Researcher: How does a nanobody grip a surface that combines acidic helices, an exposed strand and scattered hydrophobic side chains? That is the problem posed by this site on subunit IIB of a PTS fructose transporter from Bacillaceae.

The target sequence is: MKQFKVLSICGSGTVTSTMVAEKVKEEMALRGISLTTNTGKPTEALSLAQTGQYDVVVHTSPLPEGDYGIPRISSISCLTGIGEEEFFDEVEETLKSLS

The starting nanobody is: QVQLVESGGGLVQAGDSLRLSCAASGRISIVLIFAWFRQAPGKEREFVAAIGWRRGRTYYADSVRGRFTISKDNAKNTVNLRMNSLKSEDTAIYYCAATSDYDLGGIGRESLYDYWGQGTQVTVSS

Modeller: All structures and binding effects here are model predictions, not experimental findings. Numbering runs sequentially along each chain, without an antibody scheme. At the start, the binder's CDR3 pairs backbone to backbone with the target strand at Arg72 and Ser74, CDR2 faces the helix running through Glu86 to Ser97, and CDR1 lies near Gly69 and Pro71. Each round is compared with the template, the best design so far. Mutations are always in the binder, and the residues they touch are the target's.

Researcher: How would binding shift with Ile30 to Ser and Arg55 to Asn? Ile30 grazes Gly69 and Pro71. Arg55 lies against Asp89, Glu90 and Glu93, forming a salt bridge to Glu90 and a hydrogen bond to the Glu86 backbone.

Modeller: It would probably weaken greatly, and no reliable pose emerges. Removing a positive charge from that acidic patch is a plausible cause, though Ser30 may contribute.

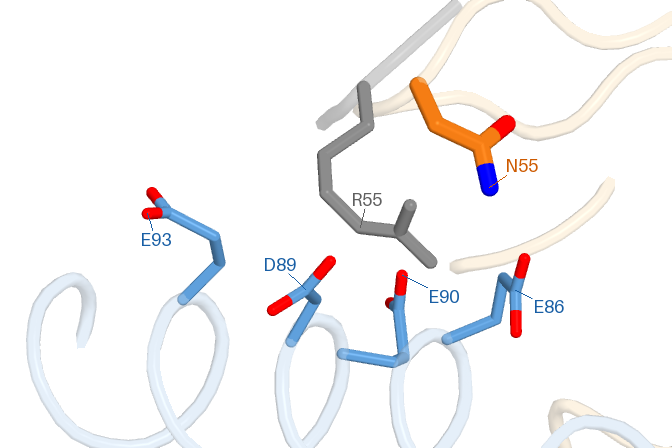
Arg55 to Asn near target Glu86, Asp89, Glu90 and Glu93, with the old side chain gray, the new one orange and target residues blue. The close-ups each come from a single predicted structure, whose polar contacts are dashed; only those that persist from model to model count as bonds in the text.

Researcher: Tyr59 brushes Glu86, and Asp103 rests on Ser74. Which binds more tightly, the template or a variant with Tyr59 to Val and Asp103 to Glu?

Modeller: The template is predicted to. The variant docks differently, with Val59 against the target's Leu30 and Glu103 just reaching Ser34. The pair may destabilize the original arrangement.

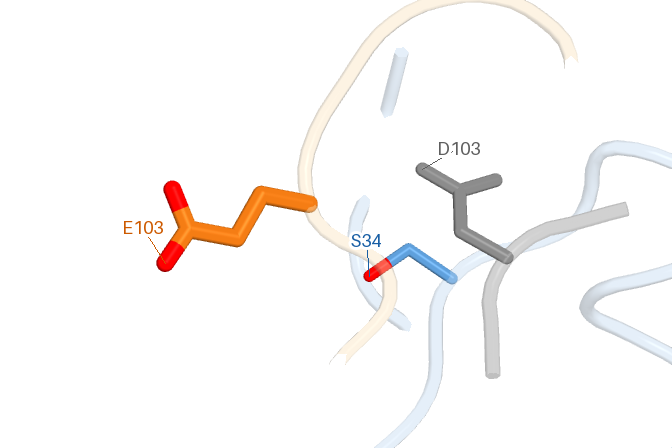
Asp103 to Glu near target Ser34, with the old binder laid onto the new pose.

Researcher: Arg57 forms a salt bridge with Glu86. Tyr102 pairs with the backbone of Arg72 and Ser74, contacts Ile73 and Glu90, and hydrogen-bonds to Glu86. Are Arg57 to Lys and Tyr102 to Phe tolerated?

Modeller: Yes, predicted affinity even improves, and this becomes the template. Lys57 keeps the salt bridge, and Phe102 keeps everything except the bond to Glu86. The binder's Arg27 stops packing against Gly69. These contacts don't explain the gain.

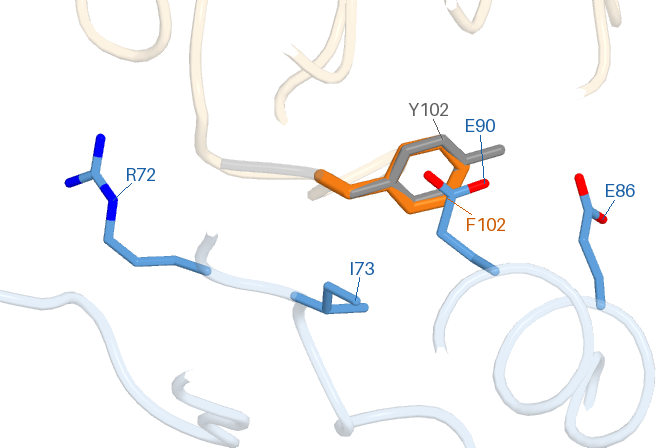
Tyr102 to Phe beside target Arg72, Ile73, Glu86 and Glu90.

Researcher: Could Asp114 to Glu boost affinity? This CDR3 aspartate forms a salt bridge with Arg72.

Modeller: Yes, it likely boosts binding, and it is carried forward. The bridge persists, and the binder's Leu32 gains contact with Ile73. The extra methylene may let the charges pair while the loops settle more comfortably.

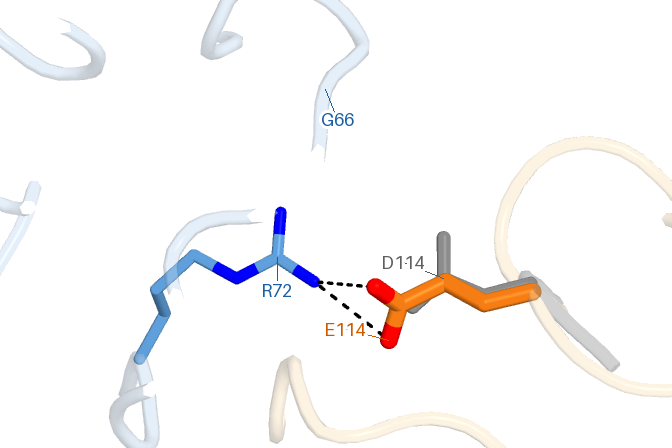
Asp114 to Glu near target Gly66 and Arg72.

Researcher: Do Arg55 to Lys and Ser100 to Ile improve binding, or are they a liability? Arg55 still bridges to Glu90, and Ser100 hydrogen-bonds to Arg72 through both backbone and side chain.

Modeller: They are a large predicted liability, leaving no dependable pose. Isoleucine lacks the hydroxyl and may crowd the strand pairing, while lysine offers fewer hydrogen bonds than arginine. Either could be responsible.

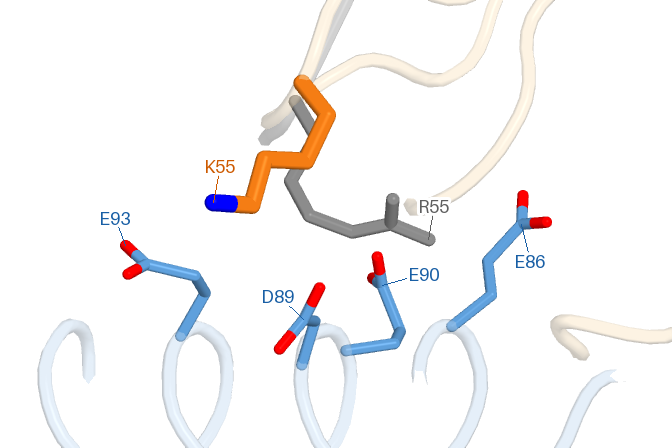
Arg55 to Lys near target Glu86, Asp89, Glu90 and Glu93.

Researcher: Arg27 in CDR1 now forms a salt bridge with Asp67, and Arg55 has its bridge to Glu90. For tighter binding, is Arg27 to His with Arg55 to Met worth synthesizing?

Modeller: No, it probably binds far worse. His27 finds no stable partner. Met55 still covers Asp89, Glu90 and Glu93, and the binder's Arg54 gains contact with Thr94, but both bridges are gone. Packing alone seems a poor substitute for charge pairing.

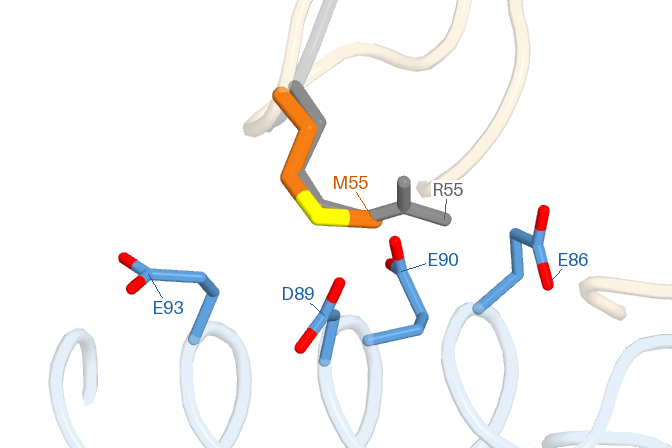
Arg55 to Met beside target Glu86, Asp89, Glu90 and Glu93.

Researcher: What would Ser100 to Ile with Phe102 to Leu do? Both original residues pair with the target strand, and Phe102 also lies on Ile73 and Glu90.

Modeller: Binding would likely weaken sharply, with no trustworthy pose. Ile100 has now appeared in two such variants, which casts suspicion on it without isolating it.

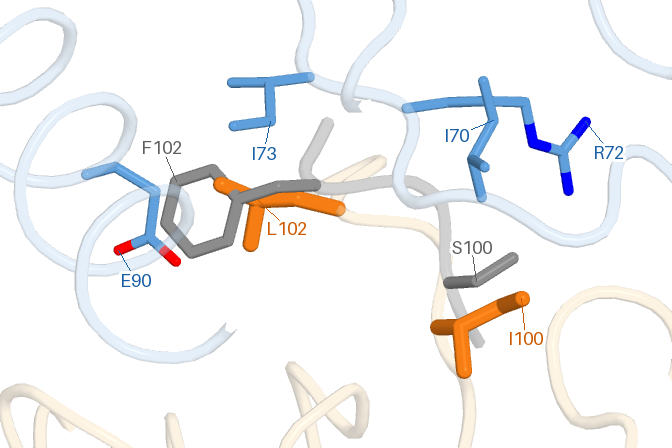
Ser100 to Ile and Phe102 to Leu near target Ile70, Arg72, Ile73 and Glu90.

Researcher: Compare the template with Arg27 to Leu plus Ser100 to Arg, which replaces partners of Asp67 and Arg72 respectively. Which binds more tightly?

Modeller: The template, by a wide predicted margin. The variant has no convincing pose. Leucine cannot form the salt bridge, and Arg100 would put a bulky cation beside the target's Arg72, so both may hurt.

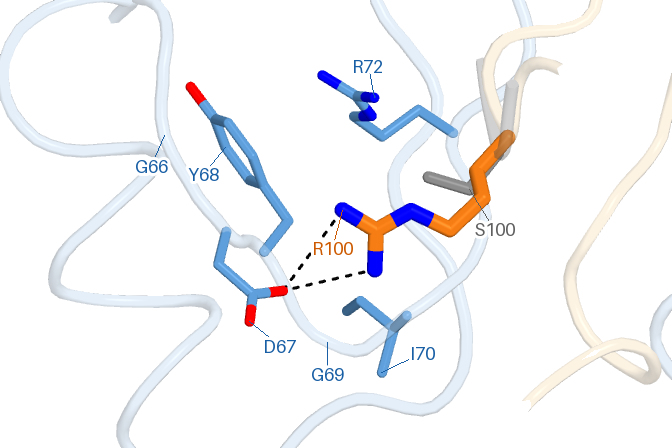
Ser100 to Arg near target Asp67, Gly69, Ile70 and Arg72.

Researcher: Is Phe102 to Tyr tolerated by itself? It restores the hydroxyl on the ring that contacts Ile73 and Glu90.

Modeller: Yes, with predicted affinity about unchanged, so the template keeps Phe. Strand pairing and ring contacts persist, and the binder's Lys57 packs against Glu86. The hydroxyl appears dispensable, hinting that the earlier gain owed more to Lys57.

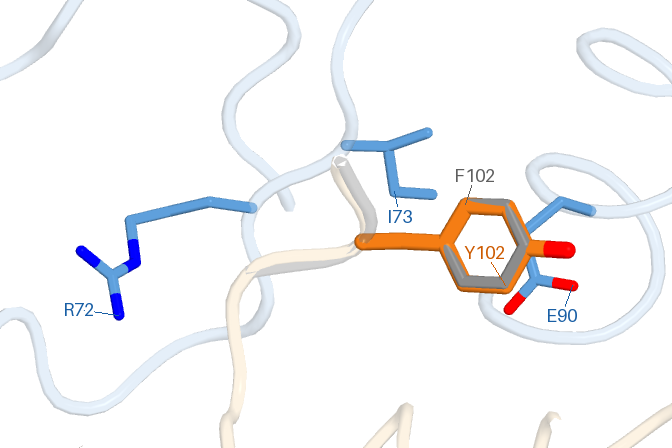
Phe102 to Tyr beside target Arg72, Ile73 and Glu90.

Researcher: Arg54 contacts Glu93 and hydrogen-bonds to Ser97. Asp101 rests on Arg72 and hydrogen-bonds to the target's His59. Could Arg54 to Gln with Asp101 to Lys raise affinity?

Modeller: No, it likely reduces binding greatly. Gln54 keeps only Glu93, Lys101 keeps only Arg72, and the binder's Arg55 loses its packing on Glu90. Less positive charge at the acidic helix and more beside Arg72 could both be costly.

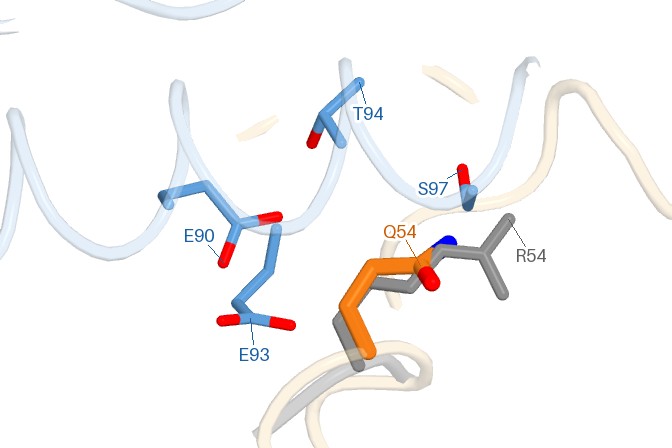
Arg54 to Gln near target Glu90, Glu93, Thr94 and Ser97.

Researcher: Does Arg27 to Pro with Phe102 to Tyr help or hinder? These are the partner of Asp67 and the ring on Ile73.

Modeller: It is predicted to hinder severely, and no credible pose remains. Tyr102 alone was neutral in this template, which points to Pro27. Proline removes the salt bridge and may distort CDR1.

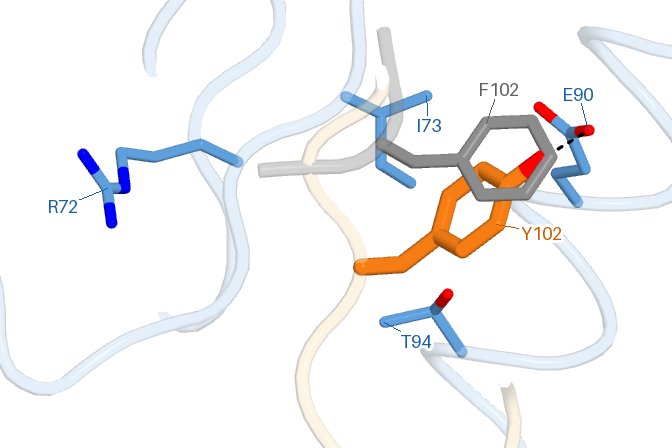
Phe102 to Tyr near target Arg72, Ile73, Glu90 and Thr94.

Researcher: Is Arg27 to Tyr with Arg54 to Met worth making? The first arginine pairs with Asp67, and the second reaches Glu93 and Ser97.

Modeller: No, it probably binds much more weakly. Tyr27 only skims Gly69, Met54 retains just Glu93, and the binder's Arg55 again loses packing on Glu90. Giving up two cations near acidic residues is the likely cost.

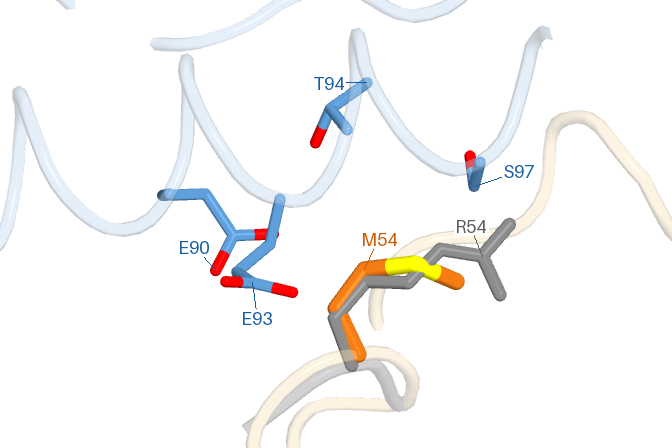
Arg54 to Met near target Glu90, Glu93, Thr94 and Ser97.

Researcher: How would binding respond to Asp101 to Gln and Gly105 to Phe? Asp101 touches His59 and Arg72, while Gly105 has no lasting contact.

Modeller: It would probably strengthen, and this becomes the template. Gln101 stays on Arg72 but loses His59, and Phe105 settles against Ile76 and Ile82. In the binder, Leu104 gains Gly83 as a partner and Ile30 leaves Pro71. Burying the two target isoleucines is an appealing explanation, although neither mutation appears alone.

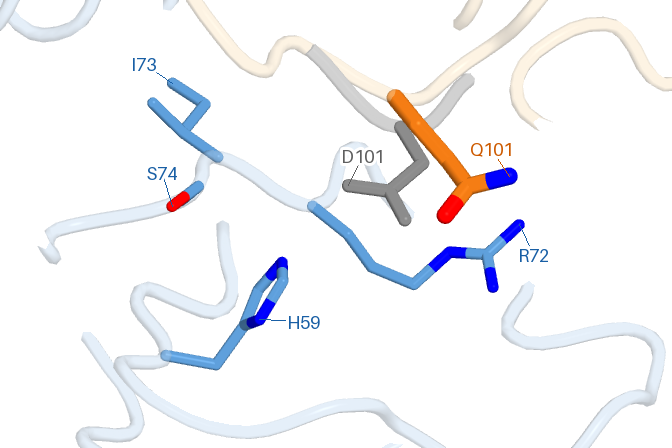
Asp101 to Gln near target His59, Arg72, Ile73 and Ser74.

Researcher: Which holds the target more tightly, this template or Phe102 to Leu alone? The ring still sits on Ile73 and Glu90.

Modeller: The template, according to the prediction. Leu102 keeps those contacts and the strand pairing. Elsewhere in the binder, Arg55 gains a bridge to Asp89, Lys57 packs against Glu86, and Leu104 moves from Gly83 to Phe87. None of that explains the loss, but a flat ring may fill the space better.

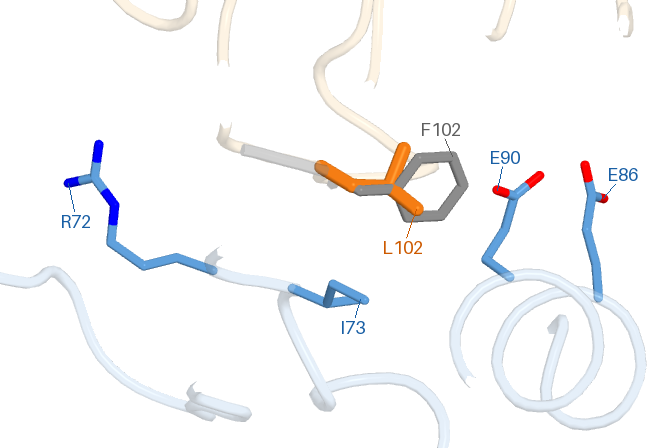
Phe102 to Leu beside target Arg72, Ile73, Glu86 and Glu90.

Researcher: Leu32 in CDR1 nestles against Pro71, Ile73 and Thr94. Is Leu32 to Gln tolerated?

Modeller: No, predicted affinity falls steeply. Gln32 keeps Pro71 and hydrogen-bonds to Glu90 and Thr94, but loses Ile73. The binder's Leu104 also leaves Gly83. The new bonds probably cannot repay the cost of taking an amide out of water and giving up hydrophobic packing.

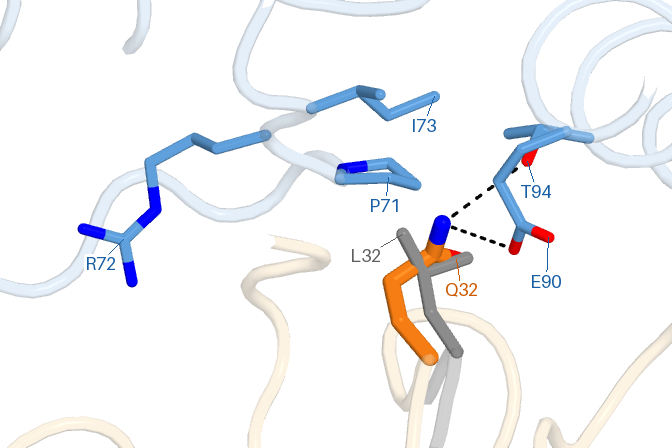
Leu32 to Gln among target Pro71, Arg72, Ile73, Glu90 and Thr94.

Researcher: Arg55 now bridges to both Glu86 and Glu90, and Leu104 lies on Gly83 and Glu86. Could Arg55 to Lys with Leu104 to Ser tighten binding?

Modeller: No, it likely loosens it a great deal. Lys55 bridges to Asp89 instead and touches Glu93, while Ser104 keeps only Glu86, to which the binder's Lys57 gains a bridge. Arginine's broad guanidinium may span the carboxylates better, but the smaller Ser104 could share the blame.

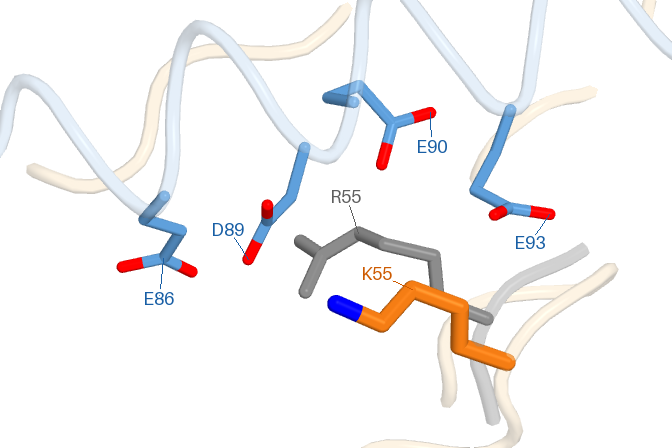
Arg55 to Lys near target Glu86, Asp89, Glu90 and Glu93.

Researcher: Is Phe102 to Trp an improvement or a liability? It enlarges the ring resting on Ile73 and Glu90.

Modeller: Neither; it is predicted to be about neutral, so Phe stays. Trp102 keeps the strand pairing, adds contacts with Glu86 and Phe87, and hydrogen-bonds to Glu90. Phenylalanine apparently supplies enough aromatic surface already.

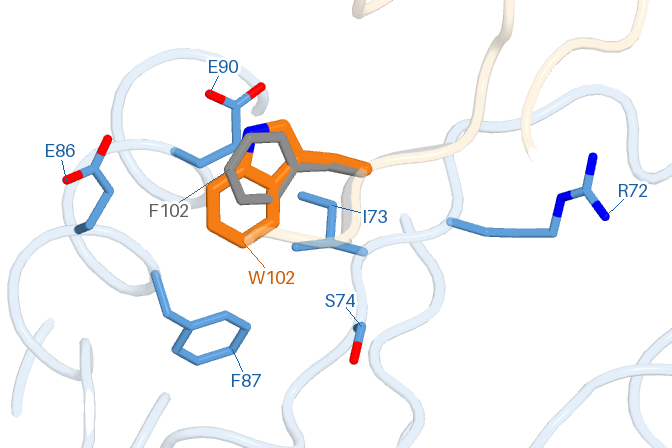
Phe102 to Trp among target Arg72, Ile73, Ser74, Glu86, Phe87 and Glu90.

Researcher: Would Leu104 to Phe be worth synthesizing for tighter binding? The leucine contacts Gly83 and Glu86.

Modeller: Probably not; predicted binding looks unchanged, and the template stands. Phe104 keeps both contacts and adds Ile82. The binder's Phe105 already covers that residue, perhaps leaving little to gain.

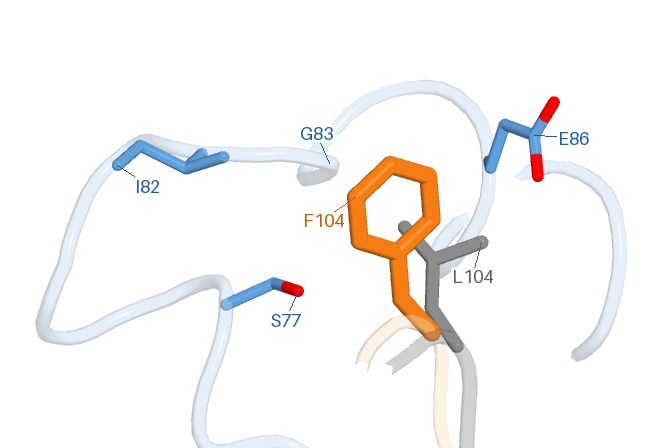
Leu104 to Phe near target Ser77, Ile82, Gly83 and Glu86.

Researcher: Which design is best overall?

Modeller: The one carrying Arg57 to Lys, Asp101 to Gln, Tyr102 to Phe, Gly105 to Phe and Asp114 to Glu. It is predicted to bind far better than the start, with a confidently modelled interface.

Its sequence is: QVQLVESGGGLVQAGDSLRLSCAASGRISIVLIFAWFRQAPGKEREFVAAIGWRRGKTYYADSVRGRFTISKDNAKNTVNLRMNSLKSEDTAIYYCAATSQFDLFGIGRESLYEYWGQGTQVTVSS

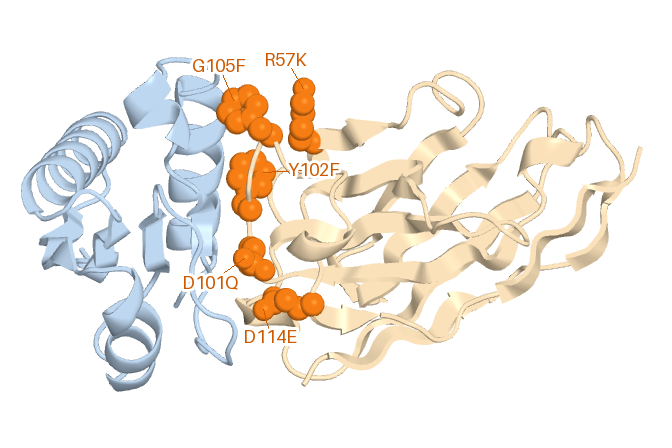
The whole final complex, with the target pale blue, the binder pale orange and side chains that differ from the start as orange spheres.

Researcher: So what does this target want from a binder?

Modeller: The predictions favor a CDR3 paired with the target strand through binder positions 100 and 102, with small, polar serine at 100 and an aromatic ring at 102. Phe, Tyr and Trp serve about equally there. They favor hydrophobic Leu32 over the target's Pro71 and Ile73, Leu or Phe at 104, and Phe105 on the target's Ile76 and Ile82, in company with Gln101.

Around that core, they favor complementary charges: binder Arg27 at Asp67, Arg54 and Arg55 along the acidic helix, and Glu114 at Arg72. They disfavor replacing those three arginines or enlarging Ser100, although that evidence comes from paired mutations. Single mutations argue against glutamine at 32 and leucine at 102, and show that extra contacts need not improve predicted binding.